The target is a YbjN domain-containing protein from the Terrabacteria group; the sequence may represent just one of its domains. Its site combines an exposed strand edge, a neighbouring helix and the start of the chain.

Target sequence: MCPISAPESKRLAIAEFITRANYGMMIGNFELDFSDGEIRYKTGIDVEGDKLTSALINHLVYANLTMMDEYLPGIRAVIENNVFPQDAIAQIEQ

Starting binder, a 92-residue minibinder: MEEEKIYRFNVNDFDEEDDEEEEDVEEYLEKLKKLLEDPNYDLEELLELTIKLLFKIVEKLRKEPGSYEVIFIFKTGGGRHYIEIIIRWKNN

Predicted complex (target, then binder):
Amino acid sequence: MCPISAPESKRLAIAEFITRANYGMMIGNFELDFSDGEIRYKTGIDVEGDKLTSALINHLVYANLTMMDEYLPGIRAVIENNVFPQDAIAQIEQ
Amino acid sequence: MEEEKIYRFNVNDFDEEDDEEEEDVEEYLEKLKKLLEDPNYDLEELLELTIKLLFKIVEKLRKEPGSYEVIFIFKTGGGRHYIEIIIRWKNN
Repeated sequence: MCPISAPESKRLAIAEFITRANYGMMIGNFELDFSDGEIRYKTGIDVEGDKLTSALINHLVYANLTMMDEYLPGIRAVIENNVFPQDAIAQIEQ
Repeated sequence: MEEEKIYRFNVNDFDEEDDEEEEDVEEYLEKLKKLLEDPNYDLEELLELTIKLLFKIVEKLRKEPGSYEVIFIFKTGGGRHYIEIIIRWKNN
């Protein structure tokens, strides 16, 4: 099985979709690799000069899982159903 | 230069004997809390507990079978502690 990827004809639409999605996010962001269309969600933190806590780890993990689950239908709508990115975002972020 | 450790796990491969474990999300959070109170915490133990926490959260949140690849990146060195978690879908 391969990771879901945006075909070349859909990469700009997906770029708009994830840009709109990322704007309101507090932790993490979607990424698109334009060379092969890979879509992924990344959370991370640099705690130089401070302490890593279990609460931070919990939030990083939850954000990853929930954001991926929440936005996947919109990504499929843009790629598979030719839904405009703004419409796909509106459906998710009501 | 920093050392980078990358771990890849498929969420669908995690469902067997661990369902018999008495530990839950809150228990793994408590273990992480105690581990992190030691300023010299073991990075491998941190990774192990974080992976177990992730799998327990997946068990709580999942409604339908699905395939995810989870990549953990821990970067240490030069006085930096950096954690990245990357989730990629796998299309069935």

All structures and binding outcomes here come from computed models, not measurements.

The binder's third strand pairs with the target strand around Tyr41 to Ile45, while its two helices lie against the target helix bearing Asn58, Val61 and Leu65. Each variant is built on, and compared with, the best design so far. Edited residues always belong to the binder, and the residues they contact to the target.

## Variant 1

Problem: Is the Ile87 to Met variant predicted to bind more strongly?

Solution: Yes, far more strongly, and the edit is kept. This third-strand residue retains its backbone hydrogen bond to Tyr41 and its packing against Asn64 and Leu65, and now reaches Met68. Binder Trp89 also gains target Phe30 and Ile39. The longer, flexible side chain probably fills this hydrophobic space better.

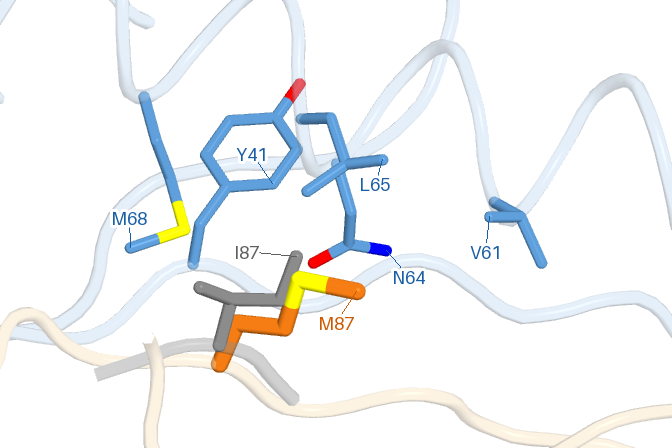
Ile87 to Met near target Tyr41, Asn64, Leu65 and Met68, with the old side chain gray, the new one orange and target residues blue. Throughout, dashed lines are the polar contacts of just the one model drawn; some don't hold up in repeat predictions, and the text doesn't count them.

## Variant 2

Problem: With Ile83 to His and Arg88 to Lys, does the binder retain less predicted affinity?

Solution: Yes, far less, and both edits are dropped. Ile83 pairs with the backbone of Ile45, and Arg88, on the same strand, forms a salt bridge with Glu38. The variant cannot be placed reliably on the target, so its contacts cannot show which edit is responsible.

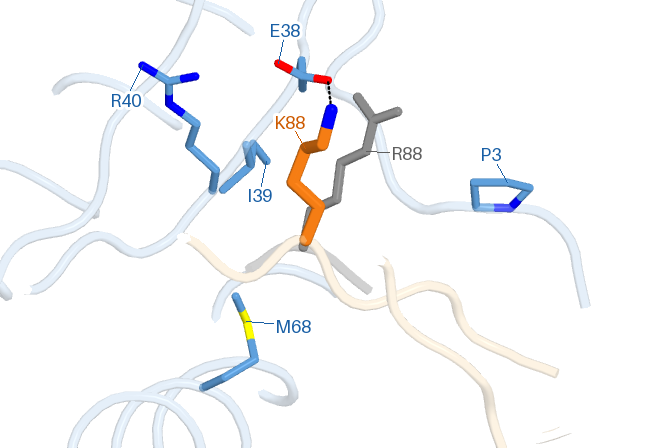
Arg88 to Lys, with target Pro3, Glu38 and Arg40.

## Variant 3

Problem: After Leu53 to Thr and Tyr82 to Trp, is the binder expected to attach better?

Solution: No, less well, so neither stays. In the second helix, Leu53 grazes Ile57 and Asn58, whereas the smaller threonine makes no lasting contact. On the strand, Trp82 keeps Asp46 but loses Ile45. Either loss could matter.

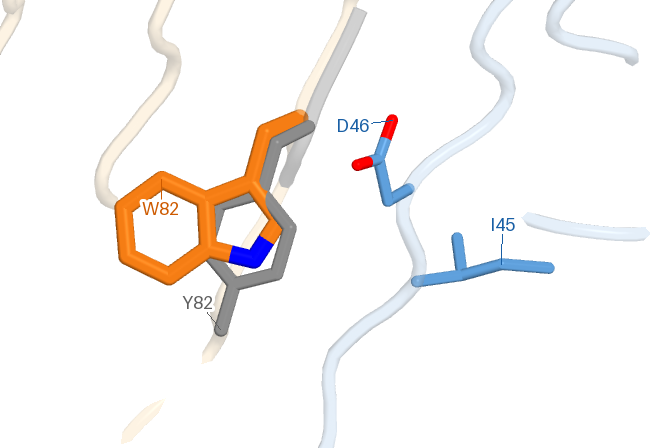
Tyr82 to Trp, with target Ile45 and Asp46.

## Variant 4

Problem: Together, are Ile57 to Tyr, Glu64 to Asn and Tyr82 to Arg predicted to be enhancing, neutral or detrimental?

Solution: Enhancing, and all three carry forward. In the second helix, Tyr57 gives up Leu65, keeps Val61 and Tyr62, and adds a hydrogen bond to Asn58. Loop residue 64, previously without a stable partner, now hydrogen-bonds to Asp69 and meets Leu72; removing a negative charge near an aspartate plausibly helps. Arg82 keeps Asp46 but loses Ile45. This variant cannot apportion the credit.

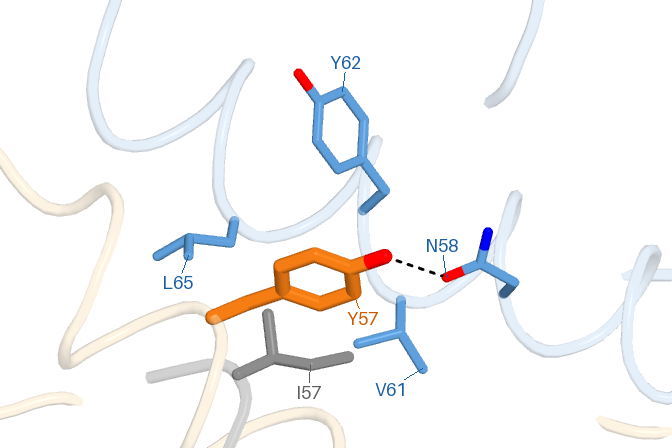
Ile57 to Tyr, with target Asn58, Val61, Tyr62 and Leu65.

## Variant 5

Problem: Do Leu61 to Tyr and Glu84 to Asp give predicted binding at least equal to the best design so far?

Solution: Yes, they match it, but without a gain they are not adopted. Helix residue 61 rests against Tyr62 either way. On the strand, Asp84 packs against Lys42, which the glutamate only brushes.

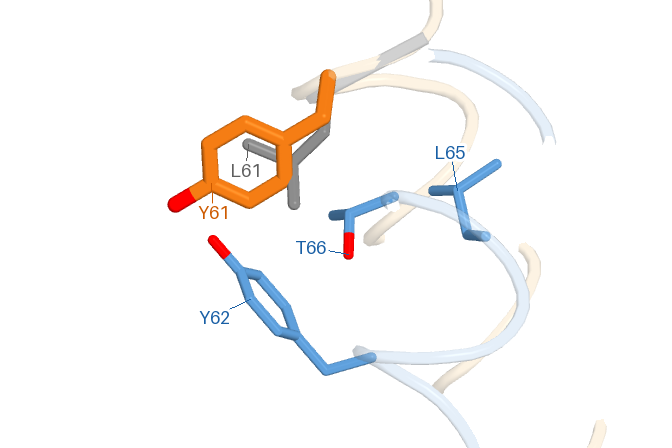
Leu61 to Tyr, with target Tyr62, Leu65 and Thr66.

## Variant 6

Problem: Does Lys63 to Arg make a better binder in the model?

Solution: No, the two are on par, and lysine stays. This loop residue hydrogen-bonds to Asp69 through its backbone, which either side chain leaves available.

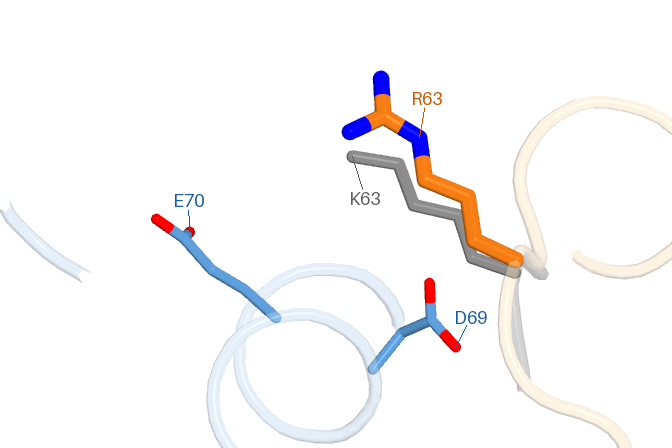
Lys63 to Arg, with target Asp69 and Glu70.

## Variant 7

Problem: Is the Leu53 to Phe variant predicted to bind more strongly?

Solution: No, more weakly, so leucine remains. The ring adds Asn58 to the existing Val61 contact, but binder Leu32 loses target Ser54 and binder Thr50 loses target Ile57. Although other contacts form, the extra bulk may disturb how the helices sit.

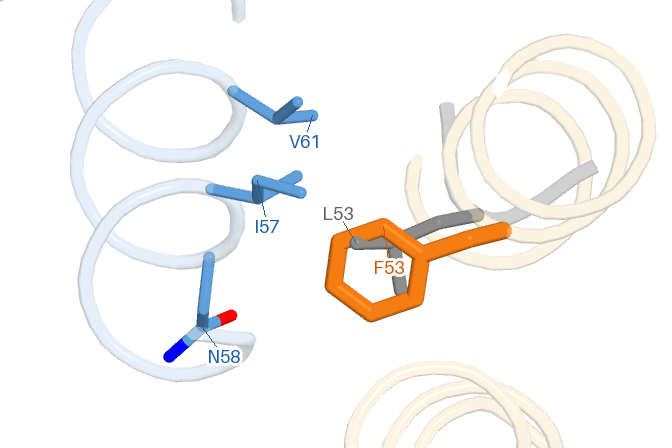
Leu53 to Phe, with target Ile57, Asn58 and Val61.

## Variant 8

Problem: Does the Thr50 to Ile variant retain less predicted affinity?

Solution: No, about the same, and it is set aside. Both branched side chains pack from the second helix against target Ile57, and the more hydrophobic one finds no new partner.

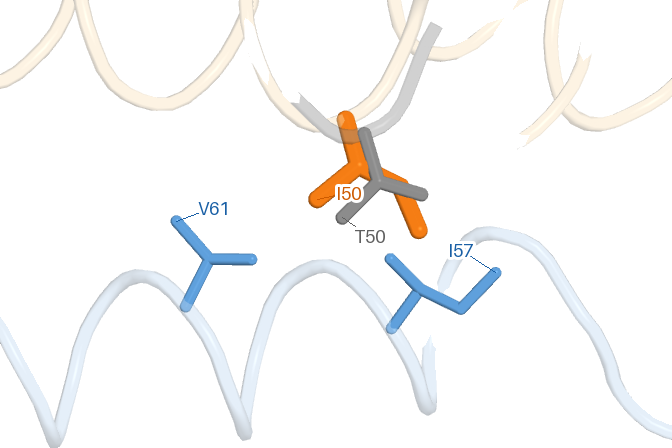
Thr50 to Ile, with target Ile57 and Val61.

## Variant 9

Problem: After Leu29 to Val, Ile83 to His and Glu84 to Asp, is the binder expected to attach better?

Solution: No, far less well, and the edits are discarded. The binder shifts. Val29, in the first helix, loses Asn58, and Asp84 has no stable partner. His83 loses the pairing with Ile45 and the packing against Leu60, merely skimming Leu65. Both variants carrying His83 fare badly, suggesting that a polar ring suits this hydrophobic spot poorly, though it is never tested alone.

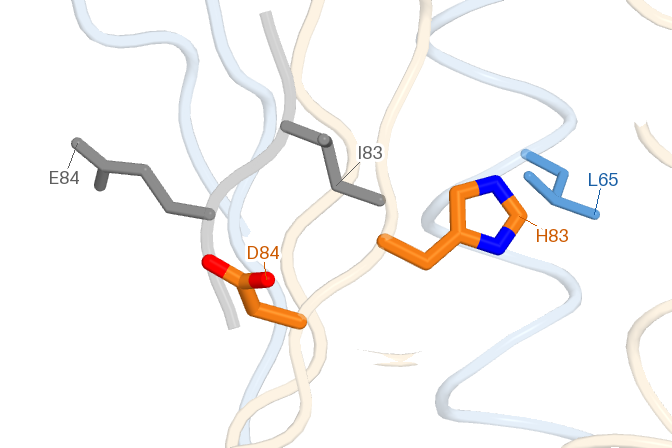
Ile83 to His and Glu84 to Asp near target Leu65, with the old binder laid onto the new pose.

## Variant 10

Problem: Is the predicted effect of Trp89 to Val with Asn91 to Phe enhancing, neutral or detrimental?

Solution: Neutral, and neither is kept. At the strand's end, Val89 holds Ile4, Met68 and Leu72 but loses Phe30 and Ile75. Just beyond it, Phe91 reaches Ile4, Leu72 and Arg76, so one ring may compensate for losing the other.

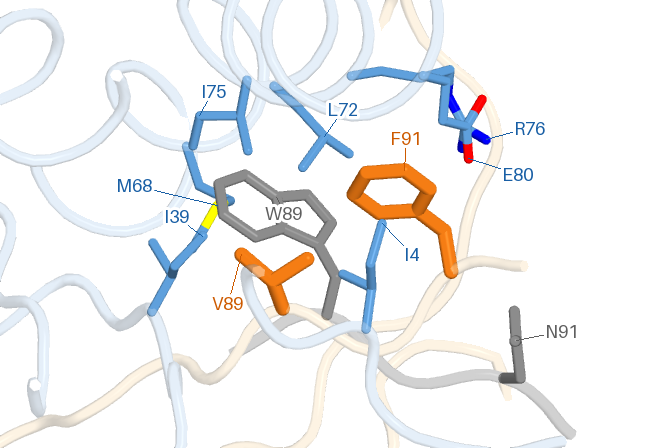
Trp89 to Val and Asn91 to Phe, with target Ile4, Met68, Leu72, Ile75 and Arg76.

## Variant 11

Problem: Does Lys33 to Arg at least equal the best design so far in predicted binding?

Solution: Yes, it matches it without replacing it. Either positive side chain in this first-helix position only grazes Ser54.

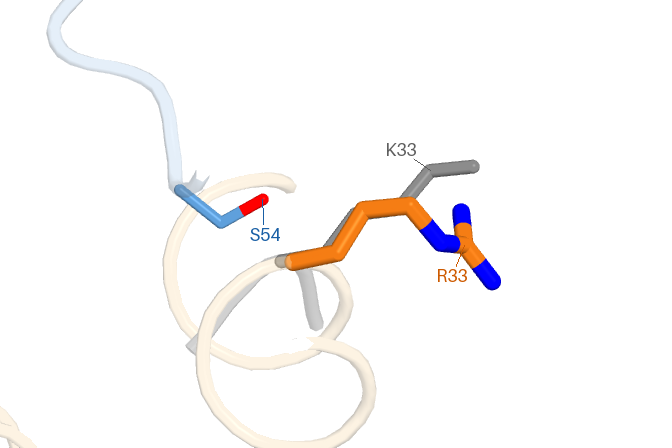
Lys33 to Arg, with target Ser54.

## Variant 12

Problem: Do Lys33 to Arg and Leu53 to Ile together make a better predicted binder?

Solution: No, the designs are on par, and both edits are left out. Arg33 again skims Ser54, while Ile53 touches Asn58 and only loosely meets Val61. Given the threonine and phenylalanine variants, position 53 seems to suit a medium aliphatic side chain.

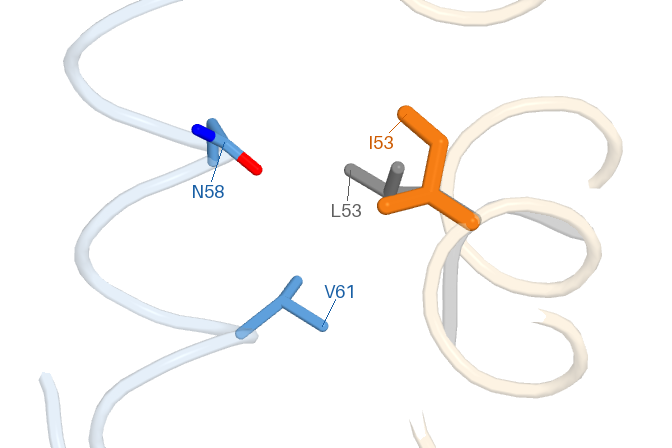
Leu53 to Ile, with target Asn58 and Val61.

## Variant 13

Problem: Is the Ile86 to Leu variant predicted to bind more strongly?

Solution: No, it appears comparable, so isoleucine stays. Both lie across the strand pair against Arg40 and Lys42, whose long, flexible side chains probably accommodate either shape.

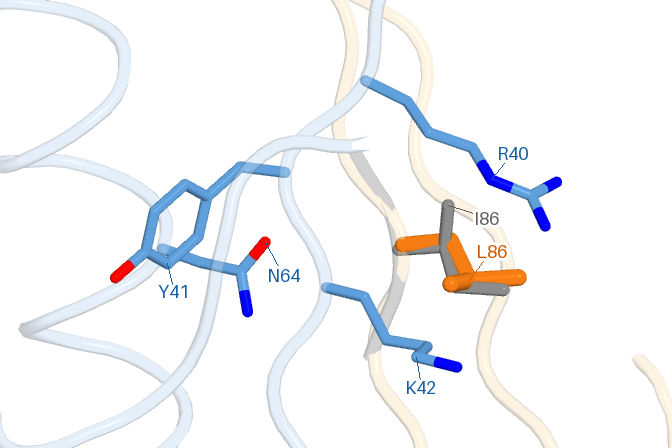
Ile86 to Leu, with target Arg40 and Lys42.

## Variant 14

Problem: With His81 to Thr and Asn91 to Pro, does the binder retain less predicted affinity?

Solution: No, it holds more, and both edits are kept. Thr81 preserves the backbone bond and packing with Val47. Pro91 settles against Met1, which asparagine only brushes, and binder Lys90 gains target Cys2 and Pro3. Threonine favors strands and proline restricts the backbone, so either might steady an end of the pairing.

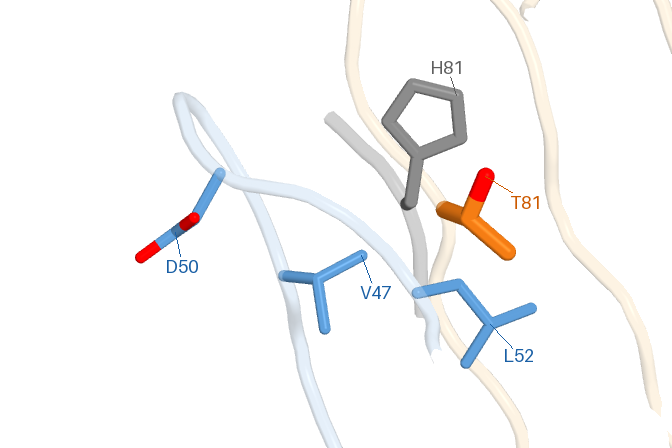
His81 to Thr, with target Val47, Asp50 and Leu52.

## Variant 15

Problem: After Tyr57 to Ile, is the binder expected to attach better?

Solution: No, less well, so tyrosine stays. Isoleucine still meets Val61 and Tyr62 but loses the packing and hydrogen bond with Asn58, and binder Leu53 loses target Val61. This lone reversal shows that Tyr57 contributes in the model, probably by combining a broad ring with a hydroxyl.

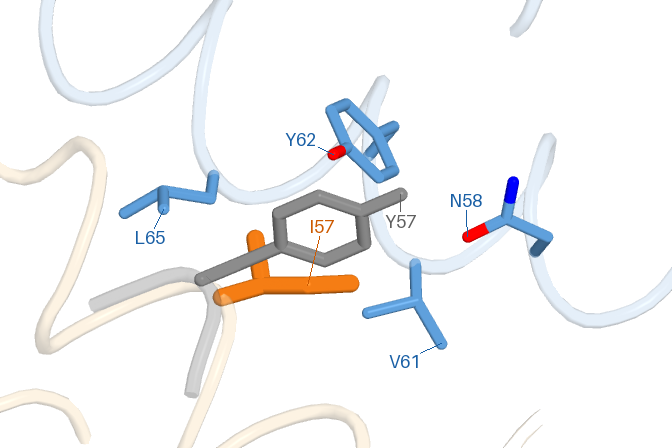
Tyr57 to Ile, with target Asn58, Val61 and Tyr62.

## Variant 16

Problem: Together, are Arg82 to Gln, Ile86 to Tyr and Pro91 to Ser predicted to be enhancing, neutral or detrimental?

Solution: Neutral, and none is adopted. Gln82 adds a hydrogen bond to Asp46, Tyr86 keeps Arg40 and Lys42, and Ser91 trades Met1 packing for hydrogen bonds to the Cys2 backbone. The contacts do not explain why the new bonds bring no gain.

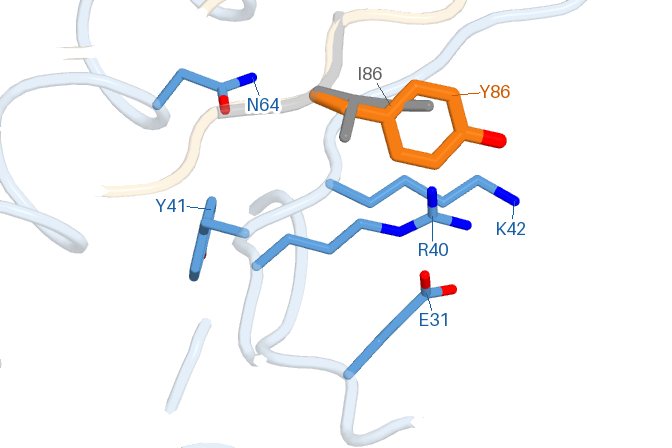
Ile86 to Tyr, with target Glu31, Arg40 and Lys42.

## What the target wants

Variant 14 is the best overall, with a confidently modelled interface and far better predicted binding than the start. It carries Ile57 to Tyr, Glu64 to Asn, His81 to Thr, Tyr82 to Arg, Ile87 to Met and Asn91 to Pro.

Final sequence: MEEEKIYRFNVNDFDEEDDEEEEDVEEYLEKLKKLLEDPNYDLEELLELTIKLLFKYVEKLRKNPGSYEVIFIFKTGGGRTRIEIIMRWKPN

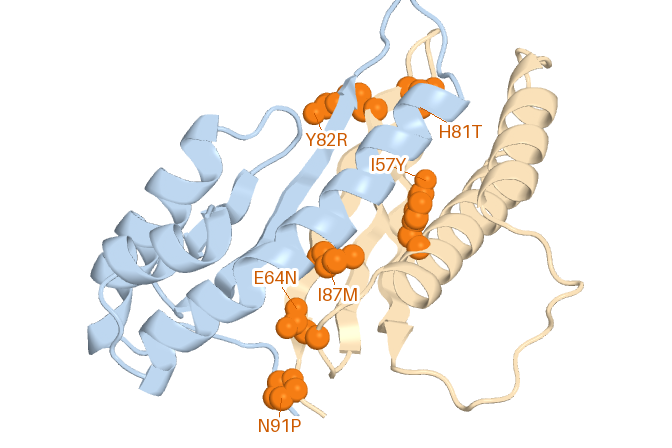
The final complex, with the target pale blue, the binder pale orange and side chains that differ from the start as orange spheres.

The predictions favor a binder strand whose residues 81, 83, 85, 87 and 89 pair with the backbone of target Val47, Ile45, Thr43, Tyr41 and Ile4. Hydrophobic side chains suit binder positions 83, 85 and 89, and methionine at 87 reaches target Met68. Against the target helix, the models prefer binder Tyr57 beside target Asn58, and leucine or isoleucine at binder position 53. Binder Asn64, Thr81, Arg82 and Pro91 accompany predicted gains, but only in combinations.

Binder positions 33, 50, 63 and 86 tolerate the conservative edits tried. The predictions argue against phenylalanine at 53 and a return to isoleucine at 57. With less certainty, because other edits accompany them, they also discourage threonine at 53 and histidine at 83.